# Variants of a minibinder against an abasic site processing protein

The target is the abasic site processing protein from Bacillaceae.

Target sequence: MCGRFSLTTELHKLEERFFLENAKNLEYQISYNIAPGQPILAIVQGEFKNRAGYLHWGLVPSFAKDKKIGYKMINARAETLHEKVSFRKLLERKRCIIPADGFYEWKKQNGEKKPIRFTQTNEQPFAFAGLWDRWVTKDEEMVSCTLVTTRPNKLVEGVHDRMPVILKEEHEKIWLSRQELTRSEISDMLQPFEADHMQAYEVSAVVNSPRNNGPECIESL

Starting binder sequence: NKKELRKELERNIYFYNGYSMYLENIEEELSPEDREYFEKLEAIRSKYEKEFLRRMEKDTLTEEEYRKLIKIFKELAEKGKKLAEYYMAQQ

This is the structural model for those sequences.
């Protein structure tokens, strides 16, 4: 399960990197330790550029009678997305990007769990592949998202059996577009990110508690 | 009438897949017995949902085949709901 990440990149850099048209209107705050069940920054296609906003991390599907079901639906597995009618519809019209600059997984070793931080080798922000849905009742509306996950690459497999899908930059515009994509095109975009372009290092157990949100969460041990 | 049957089939597939996604996300919390049970439900879903999509692209499903698939996915949705709600009640 991919359930922790960081976004410590300054807003003007996100604006440039992801071509945001509405950055000045965002109440953006960096976070060293983003956890499920909160609003997270998401990016969708705008009219000319992209638009950023906050979506609840935990997909509340349109059929749900109770929002509570969505609290655990933080990941969707890439391997079966095209086989499932529910996700096929989201794949067609409700794709998003979740910006990040690192994510955490816990390595089990000698009965202990060690937090490991993964980043790109260039340490620049990257894009998780996301899906979103709109849940509407008579009295309420909720817009929520989930992260797409895949099999680990060679670097991540030493730590965890799943990794988030990180889109190649060349795929980001297409992923955000409203154009129909073939099964093959989607599958190609949802492959594990190349291990040679990632790095990993152990961080302090301070990150274990989602209440800790300081720079010590990302410091190498 | 095939349109109505298709809509009913899609509705039941959608319900099951919602519960399936919930159960996937709590897989480490499932008992060994419930994990095995969930895997069996997923095997059934995978078999018939793959066949459904393939046959729909070729427009080769009959009304009788739609009714069979609806029955299968209604049962999956009921079983998936019951399992998911058991775990939701313990939170």
């Amino acid at each position: 399960m991919c359930g922790r990440f960081s976004l410590t990149t300054e807003l003007h850099k996100l604006e440039e990197r992801f071509f945001l048209e509405n950055a000045k209107n965002l109440e953006y705050q960096i976070s060293y330790n983003i956890a499920p069940g909160q609003p997270i920054l998401a990016i969708v296609q705008g009219e000319f550029k992209n638009r950023a906003g906050y979506l609840h991390w935990g997909l509340v599907p349109s059929f749900a009678k109770d929002k509570k079901i969505g609290y655990k639906m933080i990941n969707a597995r890439a391997e079966t997305l095209h086989e499932k009618v529910s996700f096929r519809k989201l794949l067609e019209r409700k794709r998003c990007i979740i910006p990040a600059d690192g994510f955490y997984e816990w390595k089990k070793q000698n009965g202990e769990k060690k937090p490991i931080r993964f980043t790109q080798t260039n340490e620049q922000p990257f894009a998780f592949a996301g899906l979103w849905d709109r849940w509407v009742t008579k009295d309420e509306e909720m817009v929520s998202c989930t992260l797409v996950t895949t099999r680990p690459n060679k670097l991540v497999e030493g730590v965890h059996d799943r990794m988030p899908v990180i889109l190649k930059e060349e795929h980001e515009k297409i992923w955000l577009s409203r154009q129909e994509l073939t099964r093959s095109e989607i599958s190609d975009m949802l492959q594990p990110f190349e291990a040679d372009h990632m790095q990993a290092y152990e961080v302090s157990a301070v990150v274990n508690s989602p209440r800790n949100n300081g720079p010590e969460c990302i410091e190498s041990l | 009438n095939k349109k109505e049957l298709r809509k009913e089939l899609e509705r039941n597939i959608y319900f099951y897949n919602g519960y399936s996604m919930y159960l996937e996300n709590i897989e480490e919390e499932l008992s060994p017995e419930d994990r095995e049970y969930f895997e069996k439900l997923e095997a059934i879903r995978s078999k018939y949902e793959k066949e459904f999509l393939r046959r729909m692209e070729k427009d080769t499903l009959t009304e009788e085949e739609y009714r069979k698939l609806i029955k299968i996915f209604k049962e999956l949705a009921e079983k998936g709901k019951k399992l998911a709600e058991y775990y939701m009640a313990q939170q």

Every structure and outcome here is a computed prediction, and nothing has been measured.

1. What is the expected effect of p.Glu57Asp on binding? In the starting binder, our first template, Glu57 on helix 2 only grazes the target's Arg88. The edit is expected to have essentially no effect. The shorter Asp57 forms a salt bridge with Arg88, but binder Tyr22 loses touch with target Ile69, and the two changes may cancel. The template stays, as it does unless a variant beats it.

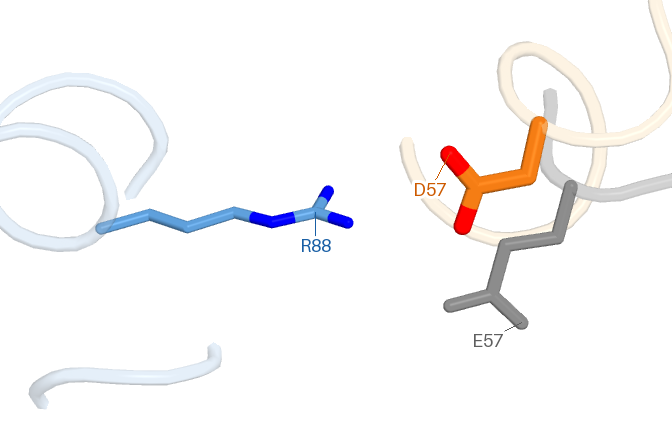
The p.Glu57Asp edit beside target Arg88, with the old side chain in gray, the new one in orange and the target residue in blue. The close-ups each come from a single predicted structure, whose polar contacts are dashed; the text counts only contacts that most of the models share.

2. How is binding affected by p.Ile13Tyr + p.Glu27Tyr? Both sit on binder helix 1, where Ile13 rests against target Val85 and Glu27 pairs with target Arg77. The predicted effect is negative. The variant cannot be placed reliably on the target, so its contacts are unknown. A bulky ring crowding Val85, the loss of a charge pair, or both could be responsible.

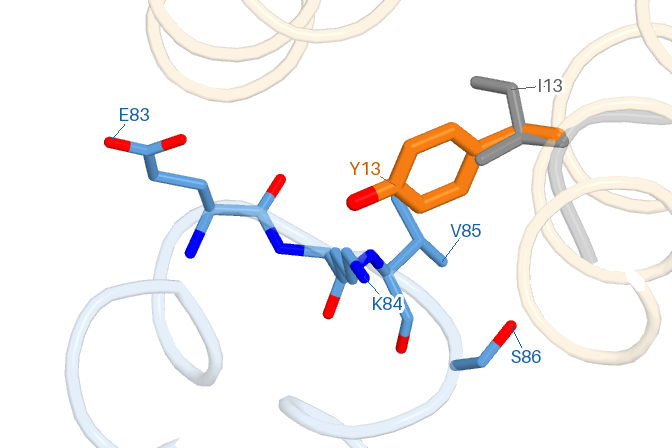
The p.Ile13Tyr edit, overlaid on the template's pose, with target Glu83, Lys84, Val85 and Ser86.

3. How does p.Tyr22Ile + p.Glu49Lys stack up against the template? Tyr22 on helix 1 lies against target Ile69, Lys72 and Met73. Glu49 on helix 2 contacts target Glu83, Lys84 and Val85, and hydrogen-bonds to the Val85 backbone. The variant is predicted to fall behind. No dependable binding arrangement emerges. Isoleucine covers less surface than tyrosine, and lysine puts a positive charge near Lys84, so either edit might hurt.

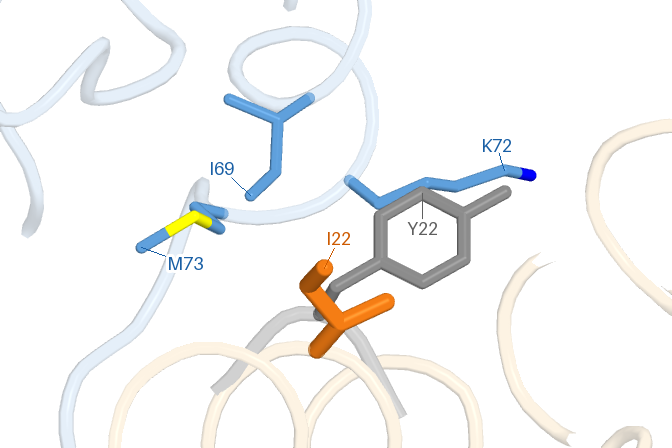
The p.Tyr22Ile edit with target Ile69, Lys72 and Met73.

4. Is binding enhanced by p.Met21Thr + p.Arg45Asp? Met21 on helix 1 nestles among target Leu59, Met73, Phe87 and Thr146. Arg45 on helix 2 pairs with target Glu83 but also lies against the like-charged Lys84. No, predicted binding is essentially unaltered. Thr21 keeps only Met73 and Phe87, and Asp45 makes no lasting contact. Binder Asn17 gains hydrogen bonds to the backbone of target Val85 and Ser86, which may offset those losses.

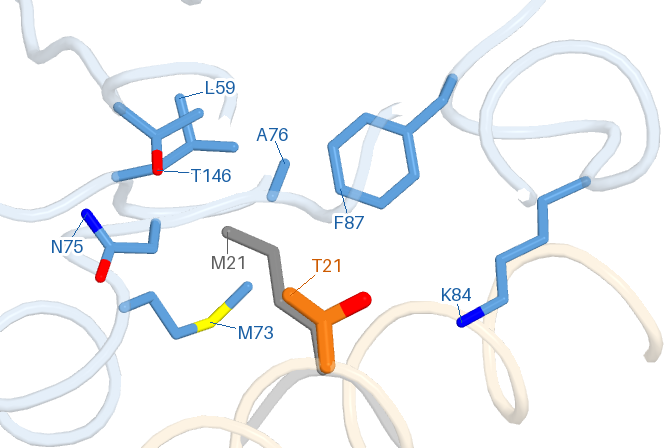
The p.Met21Thr edit among target residues including Leu59, Met73, Phe87 and Thr146.

5. Does p.Phe15Tyr weaken or strengthen the binder's grip? Phe15 on helix 1 just brushes target Phe63. Neither: the modelled grip is essentially unchanged. Tyr15, which adds a hydroxyl to the ring, leans on target Lys65. It probably trades one peripheral contact for another.

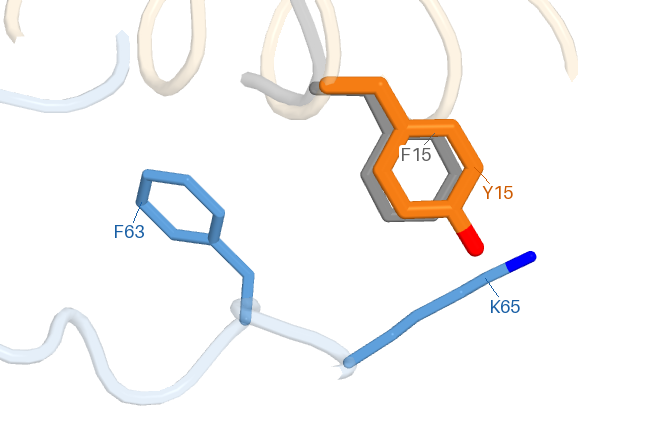
The p.Phe15Tyr edit with target Phe63 and Lys65.

6. What effect should we expect from p.Glu24Asp + p.Glu57Arg? Glu24 on helix 1 touches target Arg77 and forms a salt bridge with target Lys84, while Glu57 skims target Arg88. The pair is expected to diminish binding. The variant's placement is too uncertain to read contacts from. Aspartate may be too short to reach its partners, and Arg57 may repel Arg88, but the effects cannot be separated.

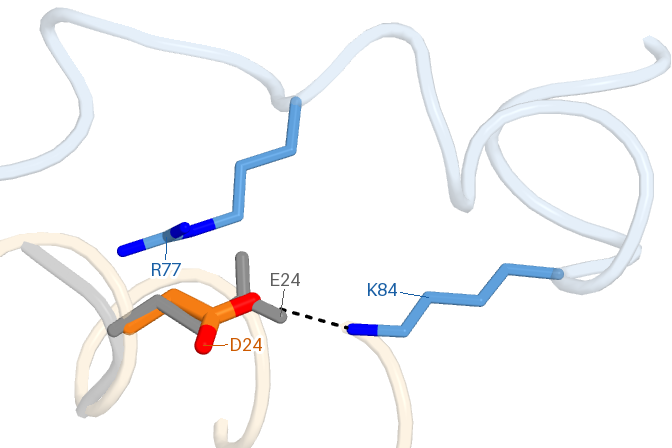
The p.Glu24Asp edit with target Arg77 and Lys84.

7. How is binding affected by p.Glu29Asp? Glu29 on helix 1 makes a salt bridge with Lys72, in a target loop. In the prediction, it hardly is. Asp29 keeps the charge but is one methylene shorter and holds no stable contact, which suggests that this bridge contributes little.

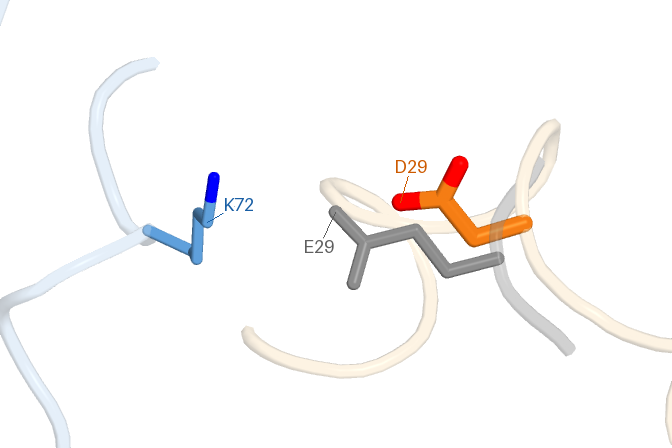
The p.Glu29Asp edit with target Lys72.

8. How does p.Tyr14Glu compare with the template? Tyr14 on helix 1 sits against target Phe63 and Ser86. The variant comes out ahead on predicted binding and becomes the template. Glu14 still touches Phe63 and gives up Ser86, so the contacts do not explain the gain. One possibility is that an acid suits the surroundings, which include the target's positive Lys89.

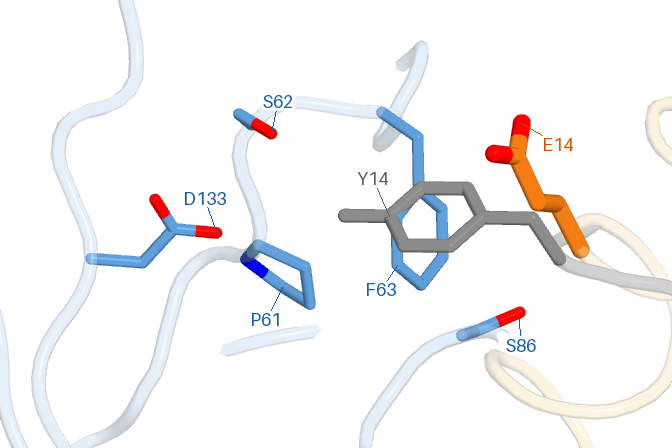
The p.Tyr14Glu edit with target Pro61, Ser62, Phe63, Ser86 and Asp133.

9. Is binding enhanced by p.Glu27Asn + p.Leu53Val? Glu27 pairs with target Arg77, and Leu53 on helix 2 presses on target Glu83 and Val85. No, it is predicted to be diminished. The neutral Asn27 has no stable partner, and the shorter Val53 only grazes target Arg88. A salt bridge and some packing vanish together, and either loss could account for the result.

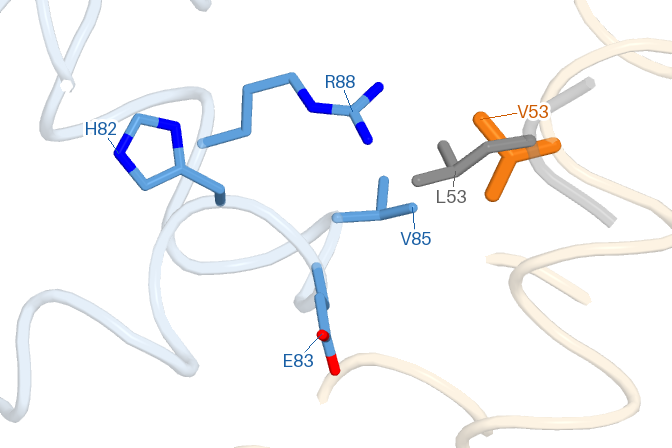
The p.Leu53Val edit with target His82, Glu83, Val85 and Arg88.

10. Does p.Met21Asn + p.Phe52Met weaken or strengthen the grip? In this template, Met21 reaches target Leu59, Met73, Ala76, Phe87 and Thr146, while Phe52 on helix 2 covers target Val85. The pair weakens the predicted grip. Asn21 retains only Met73 and Phe87, and Met52 scarcely reaches Val85. Thinner hydrophobic contact at one or both sites is the likely cause.

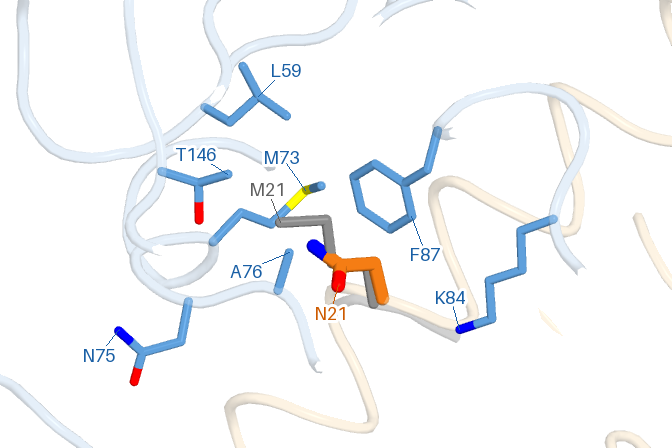
The p.Met21Asn edit among target residues including Leu59, Met73, Ala76, Phe87 and Thr146.

11. What is the expected effect of p.Tyr19Phe + p.Glu49Gln? Tyr19 on helix 1 touches target Ile69, and Glu49 holds the backbone of target Val85. The edits are expected to diminish binding. Phe19 keeps its contact, but Gln49 leaves Lys84 and Val85 and bonds to the target's Glu83 backbone instead. Binder Glu42 and Arg45 also lose contact with Lys84. These shifts point toward position 49, though this variant does not isolate it.

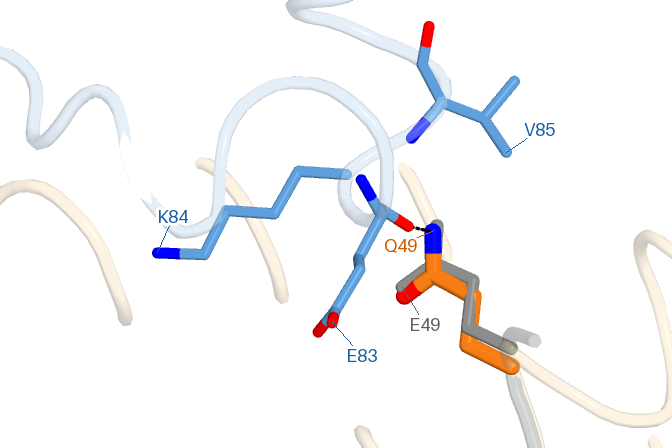
The p.Glu49Gln edit with target Glu83, Lys84 and Val85.

12. How is binding affected by p.Met21Asn alone? Met21 occupies the largely nonpolar target pocket around Leu59, Met73 and Phe87. The computed effect is negative. Asn21 again reaches only Met73 and Phe87. Elsewhere, binder Asn25 loses Met73 and binder Glu42 loses its bridge to target Lys84, while binder Leu53 picks up target Arg88. Threonine kept the same pocket contacts without an overall penalty, so asparagine's greater polarity may be the problem, although threonine came with a second edit on an earlier template.

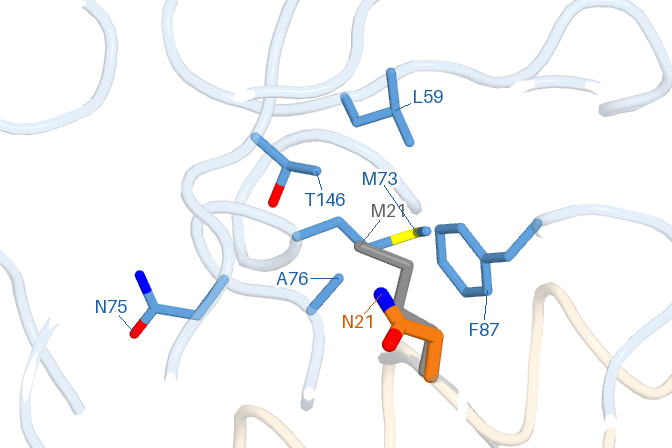
The p.Met21Asn edit with target Leu59, Met73, Asn75, Ala76, Phe87 and Thr146.

13. How does p.Glu49Val stack up against the template? Glu49 lies along target Glu83, Lys84 and Val85, with its hydrogen bond to the Val85 backbone. The variant is predicted to trail. Val49 touches only Glu83, and the bridge from binder Glu42 to Lys84 disappears again. Valine's side chain cannot hydrogen-bond and glutamine bonded elsewhere, so this site seems to favor a carboxylate with glutamate's reach.

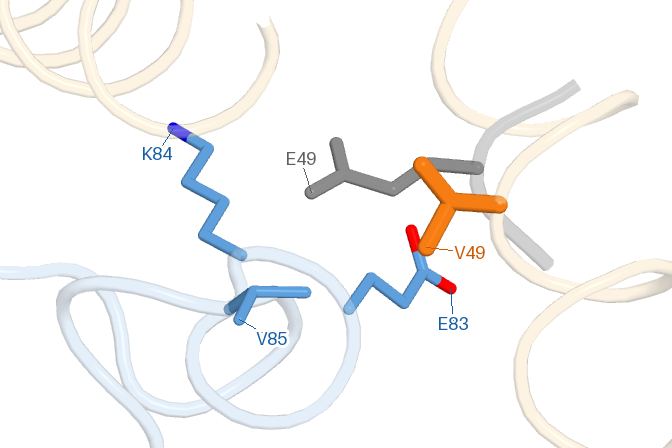
The p.Glu49Val edit with target Glu83, Lys84 and Val85.

14. Is binding enhanced by p.Gly18Met? Gly18 on helix 1 makes only glancing contact with target Phe63, Ile69 and Met73. Yes, predicted binding is greatly enhanced, and this variant becomes the template. Met18 settles against those residues as well as target Pro61 and Ala64, probably filling a hydrophobic hollow that glycine left empty. Binder Asn17 gains hydrogen bonds to the backbone of target Val85 and Ser86, while binder Glu49 and Leu53 lose their packing against Val85.

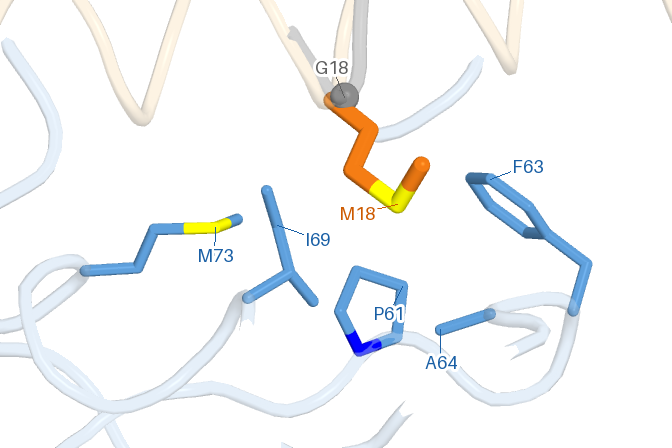
The p.Gly18Met edit with target Pro61, Phe63, Ala64, Ile69 and Met73.

15. Does p.Phe15Val + p.Phe52Leu loosen or tighten the grip? Phe15 now rests on target Phe63, and Phe52 only skims target Val85. Neither: the computed grip is about the same. Val15 just brushes Phe63, and Leu52 has no persistent contact. Neither aromatic ring appears essential in this template.

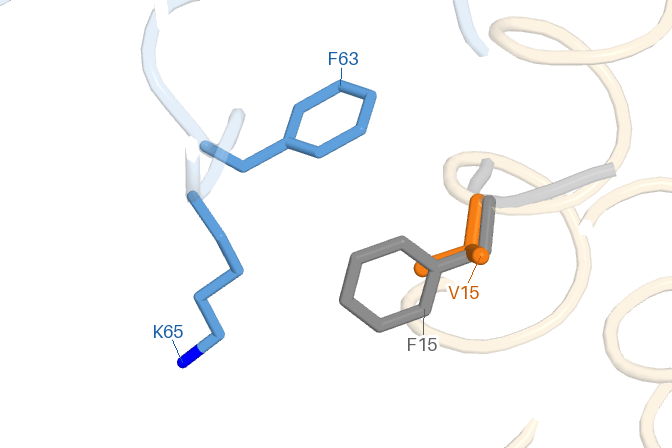
The p.Phe15Val edit with target Phe63 and Lys65.

16. What effect should we expect from p.Ile13Ala + p.Glu57Asp? Ile13 sits against target Val85, while Glu57 now has no stable partner. The pair is expected to enhance binding, and both edits are kept. Ala13 still touches Val85, and Asp57 forms a salt bridge with target Arg88. Binder Glu10 and Phe52 close in on Val85, and binder Glu14 on target Ser86. A smaller residue at 13 may let the helices seat more snugly. However, p.Glu57Asp was tried alone only on an earlier template, so neither edit can take sole credit.

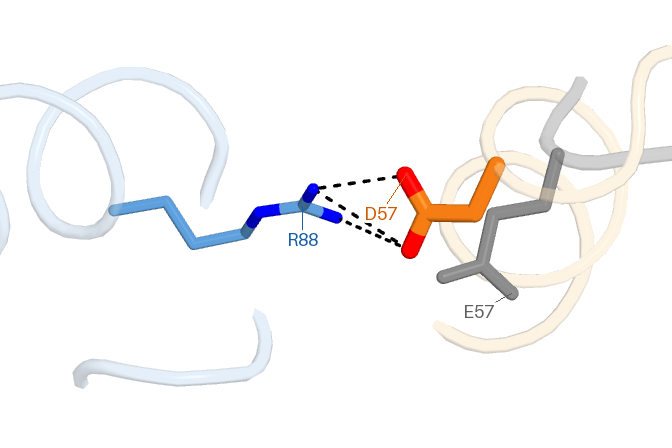
The p.Glu57Asp edit with target Arg88.

The best design overall is variant 16, which carries p.Ile13Ala + p.Tyr14Glu + p.Gly18Met + p.Glu57Asp and is predicted to bind far better than the starting design.

Final binder sequence: NKKELRKELERNAEFYNMYSMYLENIEEELSPEDREYFEKLEAIRSKYEKEFLRRMDKDTLTEEEYRKLIKIFKELAEKGKKLAEYYMAQQ

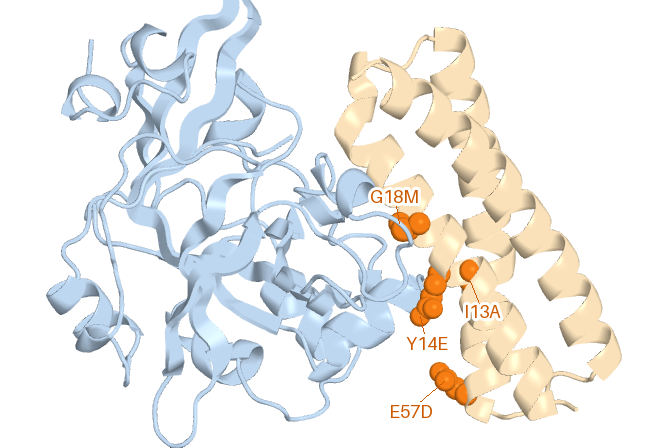
The whole final complex, with the target in pale blue, the binder in pale orange and side chains that differ from the start as orange spheres.

So what does this target want from a binder? The predictions favor long, nonpolar side chains in the middle of helix 1. Binder Met18, the source of the one large gain, covers the target's Pro61, Phe63, Ala64 and Ile69, while binder Met21 fills the pocket lined by Leu59, Met73, Ala76, Phe87 and Thr146. Beside them, binder Tyr22 lies across target Ile69, Lys72 and Met73.

Around that core, the predictions favor polar groups that reach the target's backbone and complement its charges. Binder Glu49 hydrogen-bonds to the Val85 backbone. Binder Asn17 bonds to the backbone of Val85 and Ser86, and binder Asn25 to that of Ile74 and Asn75, though neither asparagine is varied here. In the final model, the binder's Glu14, Glu24, Glu27 and Asp57 pair with the target's Lys89, Lys84, Arg77 and Arg88, respectively. A small residue at binder position 13 is favored in combination with Asp57, while positions 15 and 29 tolerate the replacements tried.

The clearest things to avoid in the binder are asparagine at 21 and valine at 49, each predicted to weaken binding by itself, and every other variant that replaces Glu49 also falls behind. Tyrosine at 13, smaller side chains at 22, 24 or 53, loss of the acid at 27 and arginine at 57 deserve caution too, although the predictions count against them only as parts of paired edits.